# Editing a minibinder against a Kingella GIY-YIG nuclease family protein

The target is a GIY-YIG nuclease family protein from Kingella, possibly a single domain of it.

Target sequence: MSNPTDIKTVKLIYPQIYAYRLPEMPDKNGWIKIGYTERKNADERIKEQTHTAAVRLNYDKLWAEPAKFRDSDEWFKDKQLHAYLRKIKHIQQAEDKSEWFYYNGNPEHAQRHFQDFIQRDYSQ

Starting binder: NMSKKEFREKVYEIMSDYFKEDGKITAQADNYTLAEREELEKKNYKKSAKRLEKLVEEYKKSQ

Computed backbone of the complex, before any changes:
């Protein structure tokens, strides 16, 4: 008689780091949201943050990429990346430790910093 | 007698509060189960949506 309590759970997740900005919000001028999702489509997560029934904020998705180190092939989460970004000279995280980082008029630097991070395993 | 500019500024204020709270939930995600985090995120969304609905009603009333 087989054991009926042998349960297999399969959950497909897609760990990603995504980055976007909100050109319509004055207090977010120069700021980039750098977040983490396990959803297949990062835009679904971003829309949860920017779209309501009453208001839809236009967002500018800068990139969405696997949260995976190239050399070790290990997955990581936003906490590790955020710790790395806080160490970069001239990069400021929001004072409330939210996922907002100040890049001023150079949003492309965020993707370069991300690529540098995943190129070398800085998760110590 | 809320102006169009004042209405827009209040919308941005509500959305700024939403992102601030969303960031706090995310920064403390290690302290929550997945279900707890999703509930906090849902509450934050509903609170902000309700604030926006009330603001729209207030704006219409002042016209």
């Amino acid at each position: 008689m087989s054991n009926p309590t042998d349960i297999k759970t399969v959950k497909l997740i897609y760990p990603q780091i995504y980055a976007y900005r909100l050109p319509e919000m004055p207090d977010k001028n120069g700021w980039i949201k750098i977040g983490y999702t396990e959803r297949k489509n990062a835009d679904e997560r971003i829309k949860e943050q920017t779209h309501t029934a009453a208001v839809r904020l236009n967002y500018d998705k800068l990139w969405a990429e696997p949260a995976k180190f190239r050399d070790s092939d290990e997955w990581f989460k936003d906490k590790q990346l955020h710790a790395y970004l806080r160490k970069i000279k001239h990069i400021q995280q929001a004072e409330d430790k939210s996922e907002w980082f100040y890049y001023n008029g150079n949003p492309e630097h965020a993707q370069r910093h991300f690529q540098d991070f995943i190129q070398r395993d800085y998760s110590q | 007698n809320m102006s169009k500019k004042e209405f827009r500024e209040k919308v941005y204020e509500i959305m700024s509060d939403y992102f601030k709270e969303d960031g706090k939930i995310t920064a403390q995600a290690d302290n929550y189960t997945l279900a707890e985090r999703e509930e906090l995120e849902k509450k934050n969304y509903k609170k902000s949506a309700k604030r926006l609905e009330k603001l729209v009603e207030e704006y219409k009333k002042s016209q």

All structures and binding effects described here are computed, not measured in a laboratory.

## K20→Y

The first trial replaces K20 in the binder's first helix. The starting design has no reliable placement on the target, so this lysine has no assignable contacts. The variant is predicted to be neither stronger nor weaker. Its placement stays uncertain, and we keep the starting design.

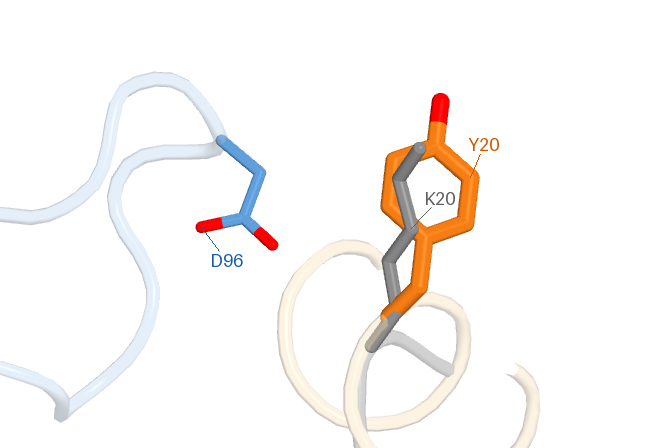
K20→Y near target D96, with the old side chain gray, the new one orange and target residues blue. These views use one predicted model apiece and draw its polar contacts as dashes; a bond that most other predictions lack is treated as absent in the text.

## Y12→N

Binder Y12, likewise without known partners, becomes a small amide. In the model, this form grips about as tightly as the best design so far. N12 lies against target M25 and P26, but the edit is not kept.

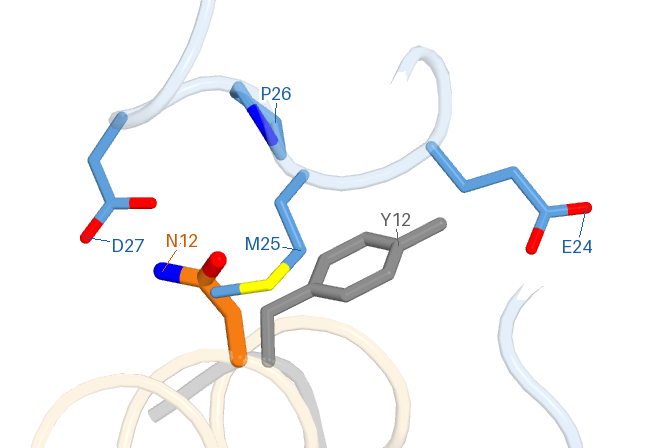
Y12→N with target E24, M25, P26 and D27.

## S16→A + D30→G

Two polar binder residues, neither with defined contacts, are trimmed. The variant is predicted to be a worse binder. It has no dependable placement either, so contacts cannot explain the loss.

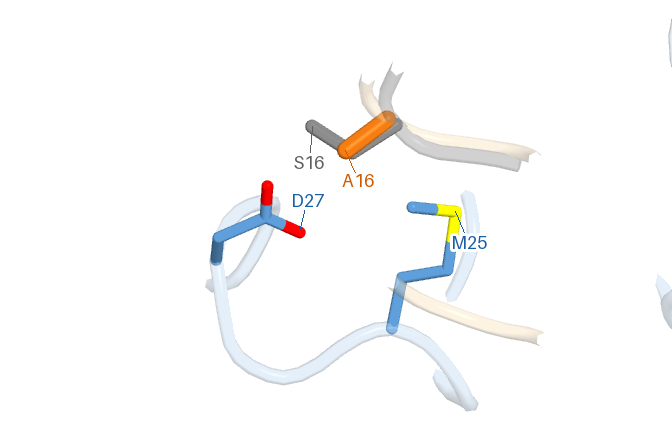
S16→A with target M25 and D27.

## M15→L + F19→L

Binder M15 and F19, a helical turn apart and with no established partners, both become leucine. According to the prediction, binding is worse. The docking remains unresolved, and neither edit can be blamed alone.

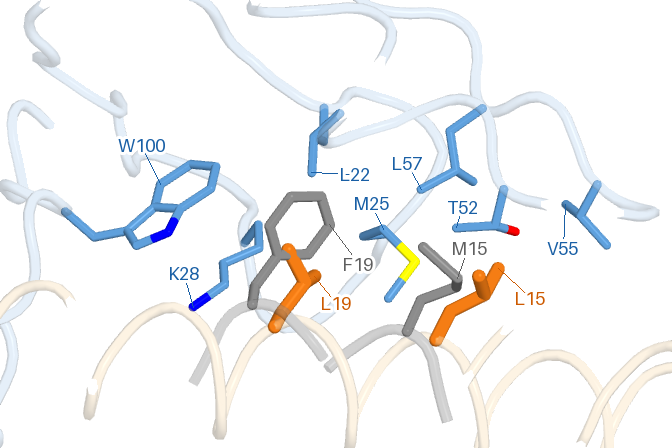
M15→L + F19→L with target L22, M25, K28, T52, V55, L57 and W100.

## F19→I

Binder F19, its contacts still unknown, now changes alone. The computed result is a loss. I19 has no trustworthy contacts to read, but the outcome suggests that being hydrophobic is not enough here.

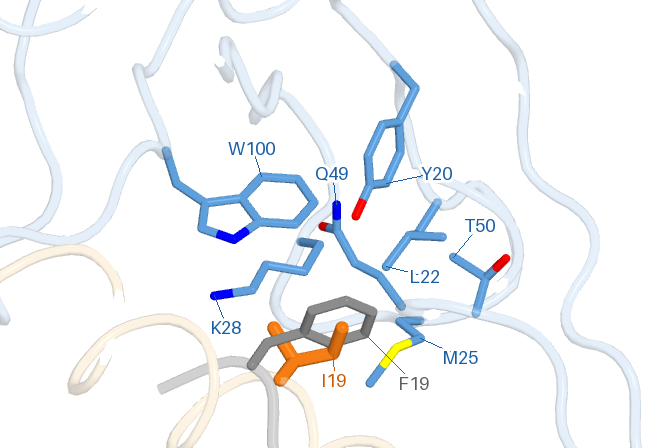
F19→I with target Y20, L22, M25, K28, Q49, T50 and W100.

## F19→D

The same binder ring gives way to a short acid. The modelled complex binds less tightly and is again poorly defined. Every replacement so far has removed the aromatic ring, which may be what matters. F19 stays.

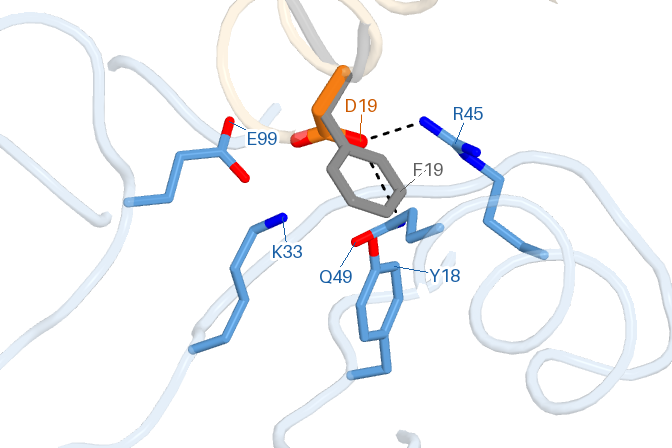
F19→D, with the old binder laid onto the new pose, beside target Y18, K33, R45, Q49 and E99.

## M15→F

Binder M15, still without assignable partners, becomes phenylalanine. The variant is predicted to be by far the stronger binder, and becomes the best design so far. F15 nestles against target M25, T50 and L57. A broad, rigid ring probably fills this largely nonpolar patch better than a flexible methionine, anchoring the helix.

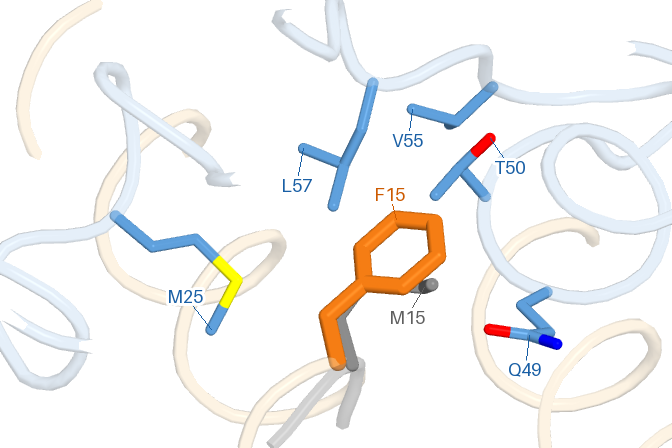
M15→F with target M25, Q49, T50, V55 and L57.

## Y18→K

Binder Y18 rests against target Q49. The lysine form is predicted to grip more tightly, and we carry it forward. K18 hydrogen-bonds to the backbone of target Q49, where a carbonyl is a natural partner for its amine.

The second helix changes too: binder L34 meets target Y36 and E38, and binder R37 forms a salt bridge with target D78. Binder D22 loses its bridge to target K33 but also escapes the like charge of target E99. The gain may therefore reflect a reseating of the whole binder.

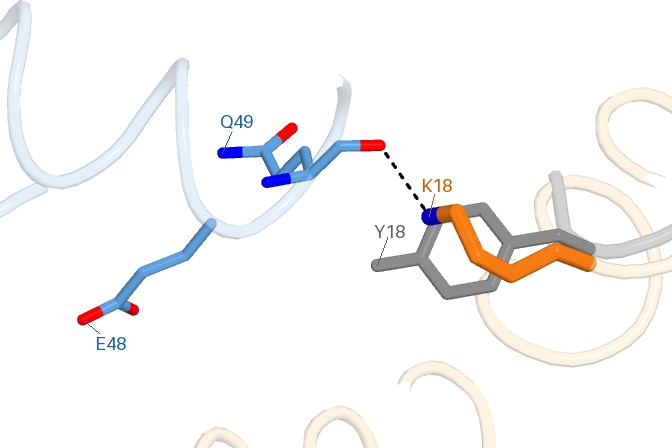
Y18→K with target E48 and Q49.

## R8→K + T26→E

Binder R8 has no steady contact, while binder T26 lies against target S98 and E99. The variant is predicted to be a better binder, and both edits are kept.

K8 stays out of contact. E26 retains the threonine's packing and adds a salt bridge to target K33 and a hydrogen bond to the backbone of target E99. These plausibly outweigh sitting near that residue's negative charge. Binder F19 also gains contact with target L57. E26 looks the likelier contributor, though neither edit is tested alone.

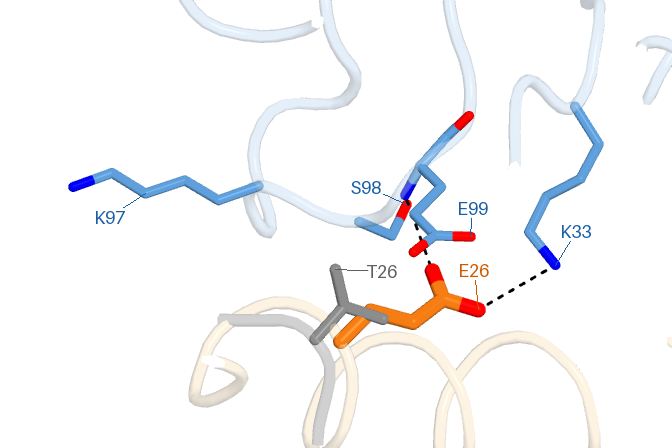
T26→E with target K33, K97, S98 and E99.

## F15→L

Binder F15 now covers target M25, T50, V55 and L57. According to the prediction, leucine binds worse, so F15 stays. L15 still meets target M25 and L57 but misses T50 and V55, and binder Y12 loses target L57. As with methionine, an aliphatic chain seems unable to match the ring's coverage.

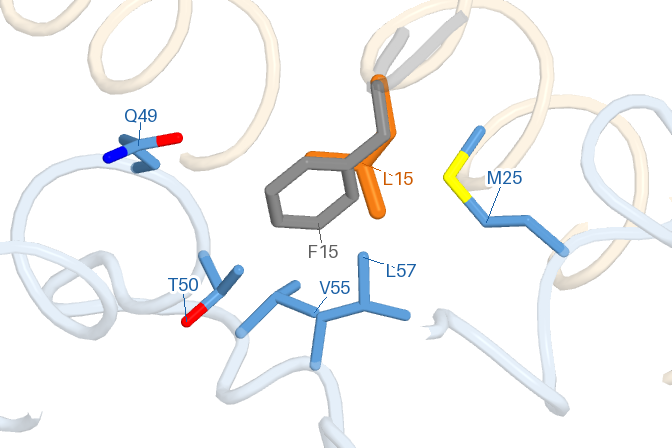
F15→L with target M25, Q49, T50, V55 and L57.

## G23→L + R37→M

Binder G23 just grazes target D96 and S98, and binder R37 bridges to target D78 and E99. The computed result is a loss, and the pair is dropped.

L23 presses on target S98, while M37 finds no steady partner. Binder D30 gains a bridge to target K97, but binder E26 and A27 lose their packing against target S98 and K97, respectively. Leucine may crowd this loop, or the lost arginine bridges may matter; this trial cannot separate the two.

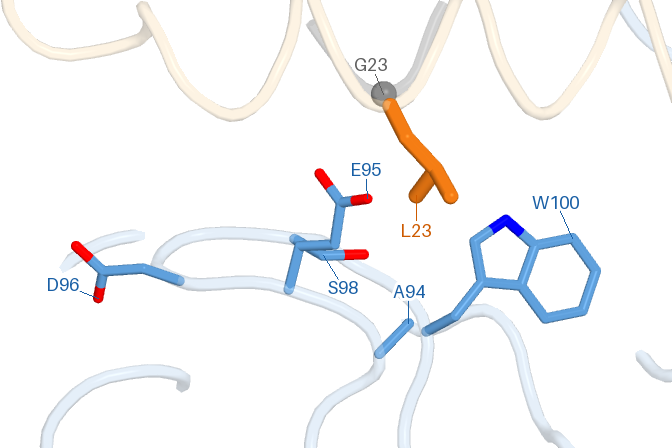
G23→L with target A94, E95, D96, S98 and W100.

## D30→K

Binder D30 lies against target K79 and forms a salt bridge with it. With the charge reversed, the modelled complex binds about as tightly, and the edit is not kept. K30 has no lasting contact, so the bridge appears dispensable, perhaps because water competes for both charges.

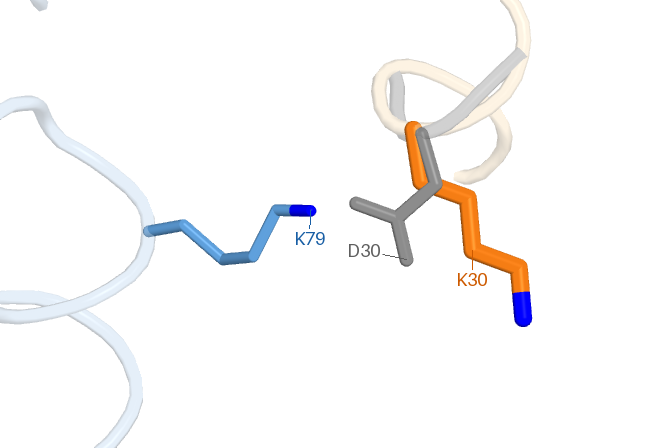
D30→K with target K79.

## R37→Q

Binder R37, the partner of target D78 and E99, now changes alone. The variant is predicted to be neither stronger nor weaker, and R37 stays. Q37 only brushes target E99, so these bridges seem to add little. That points toward G23→L in the earlier pair, although methionine need not behave like glutamine.

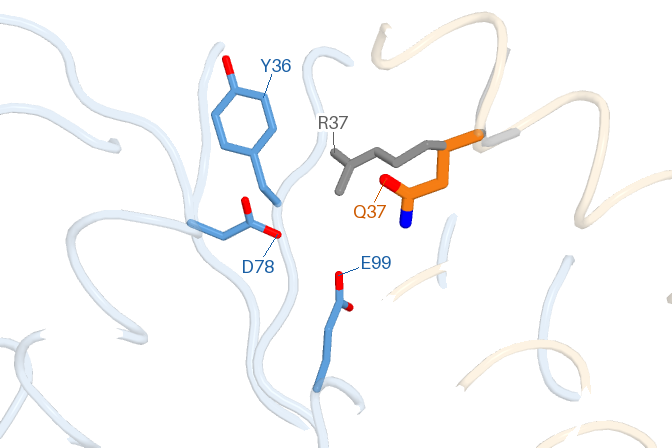
R37→Q with target Y36, D78 and E99.

## E38→G

Binder E38 forms a salt bridge with target R39. The glycine form is predicted to grip about as tightly, and is not adopted. G38 makes no steady contact, and binder K18, F19 and R37 lose, respectively, packing with target Q49, packing with target W100 and the bridge to target D78. The contacts do not explain why this costs so little.

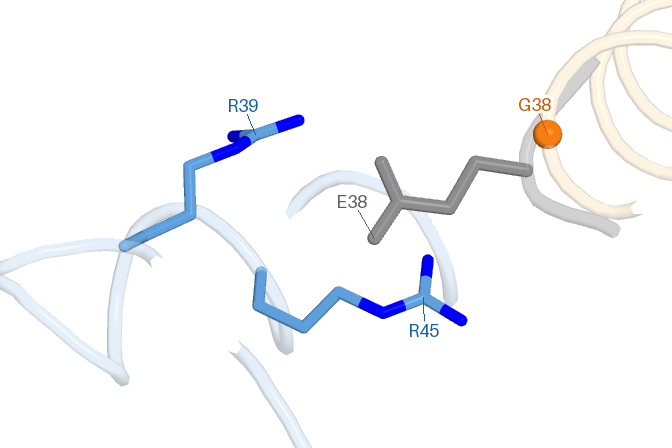
E38→G with target R39 and R45.

## E41→D

Binder E41 pairs with target R45. The shorter acid is predicted to be about as good a binder, so E41 stays. D41 preserves the salt bridge, and binder E38 now leans on target R45. Side-chain length seems unimportant here while the charge remains.

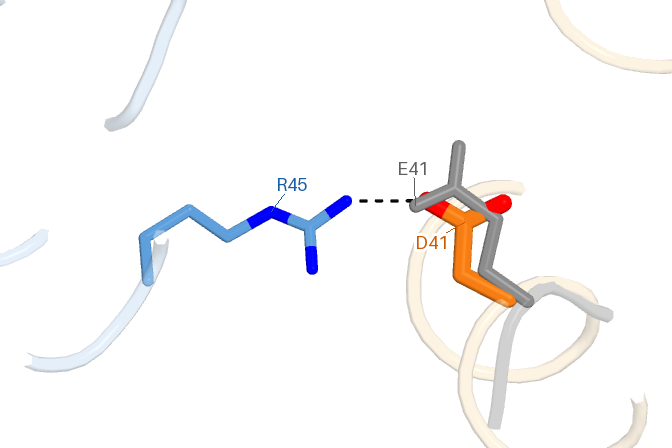
E41→D with target R45.

## E38→D + E41→L

The binder glutamates that bridge to target R39 and R45 change together. According to the prediction, binding is worse, and the pair is dropped.

D38 and L41 merely skim target R45, and both bridges are gone. Binder F19 and Y45 gain contact with target Q49 and E48, respectively, while binder E26 loses packing with target S98 and binder L34 with target E38. The tolerated single edits each left a bridge to these arginines, so either an acid at binder position 41 matters or losing both bridges is too much.

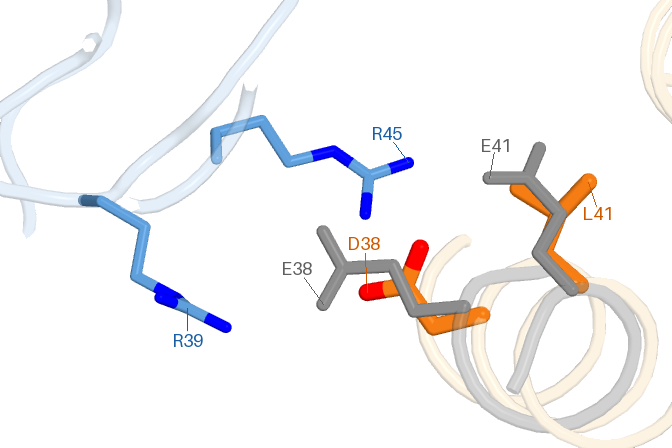
E38→D + E41→L with target R39 and R45.

## F19→Y

Binder F19 sits among target L22, M25, K28, L57 and W100. With tyrosine, the computed result is rough parity, and F19 stays. Y19 keeps these contacts except W100 and hydrogen-bonds to the backbone of target Q49, while binder K18 loses its packing on that residue. The changes may cancel. Together with the earlier replacements, made on the starting design, this suggests a preference for an aromatic ring.

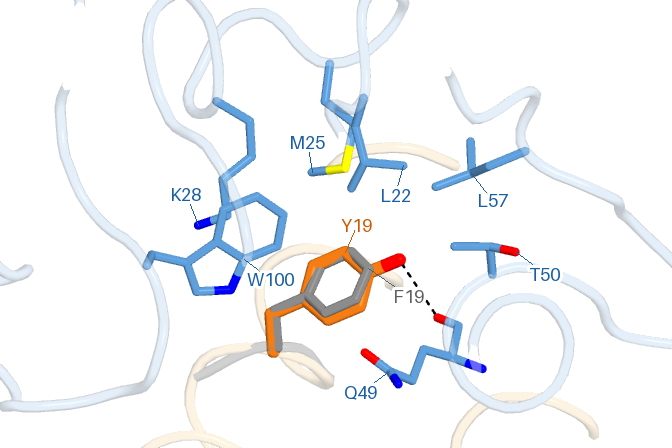
F19→Y with target L22, M25, K28, Q49, T50, L57 and W100.

## What this target wants from a binder

The best design overall carries R8→K + M15→F + Y18→K + T26→E. It is predicted to bind far better than the start, with a confidently modelled interface.

Final binder: NMSKKEFKEKVYEIFSDKFKEDGKIEAQADNYTLAEREELEKKNYKKSAKRLEKLVEEYKKSQ

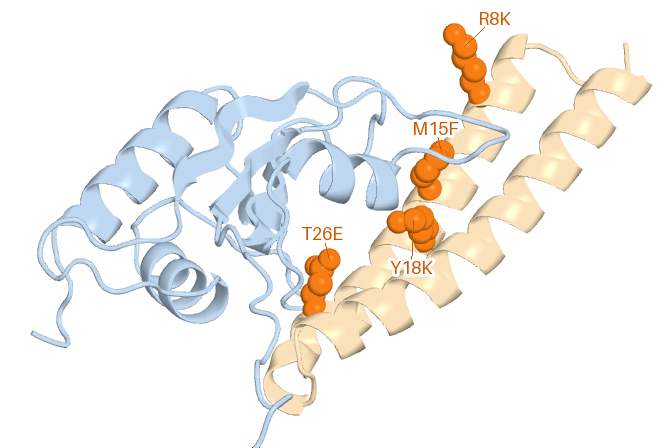
The final complex, with the target pale blue, the binder pale orange and side chains that differ from the start as orange spheres.

Above all, the predictions favor aromatic rings at binder positions 15 and 19: phenylalanine at 15 against target M25, T50, V55 and L57, and phenylalanine or tyrosine at 19 against target L22, M25, K28 and L57. Binder V11, Y12, Y45, A49 and L52 extend this surface, though only Y12 is varied, and only in the starting design.

Around that core, they favor lysine at binder position 18 for the backbone of target Q49, probably glutamate at 26 for target K33, and an acid at 41 for target R45. The salt bridges from binder positions 30, 37 and 38 each look expendable alone. The predictions disfavor non-aromatic residues at 15 or 19 and, more tentatively, bulk at 23 or losing both bridges to the target's R39 and R45.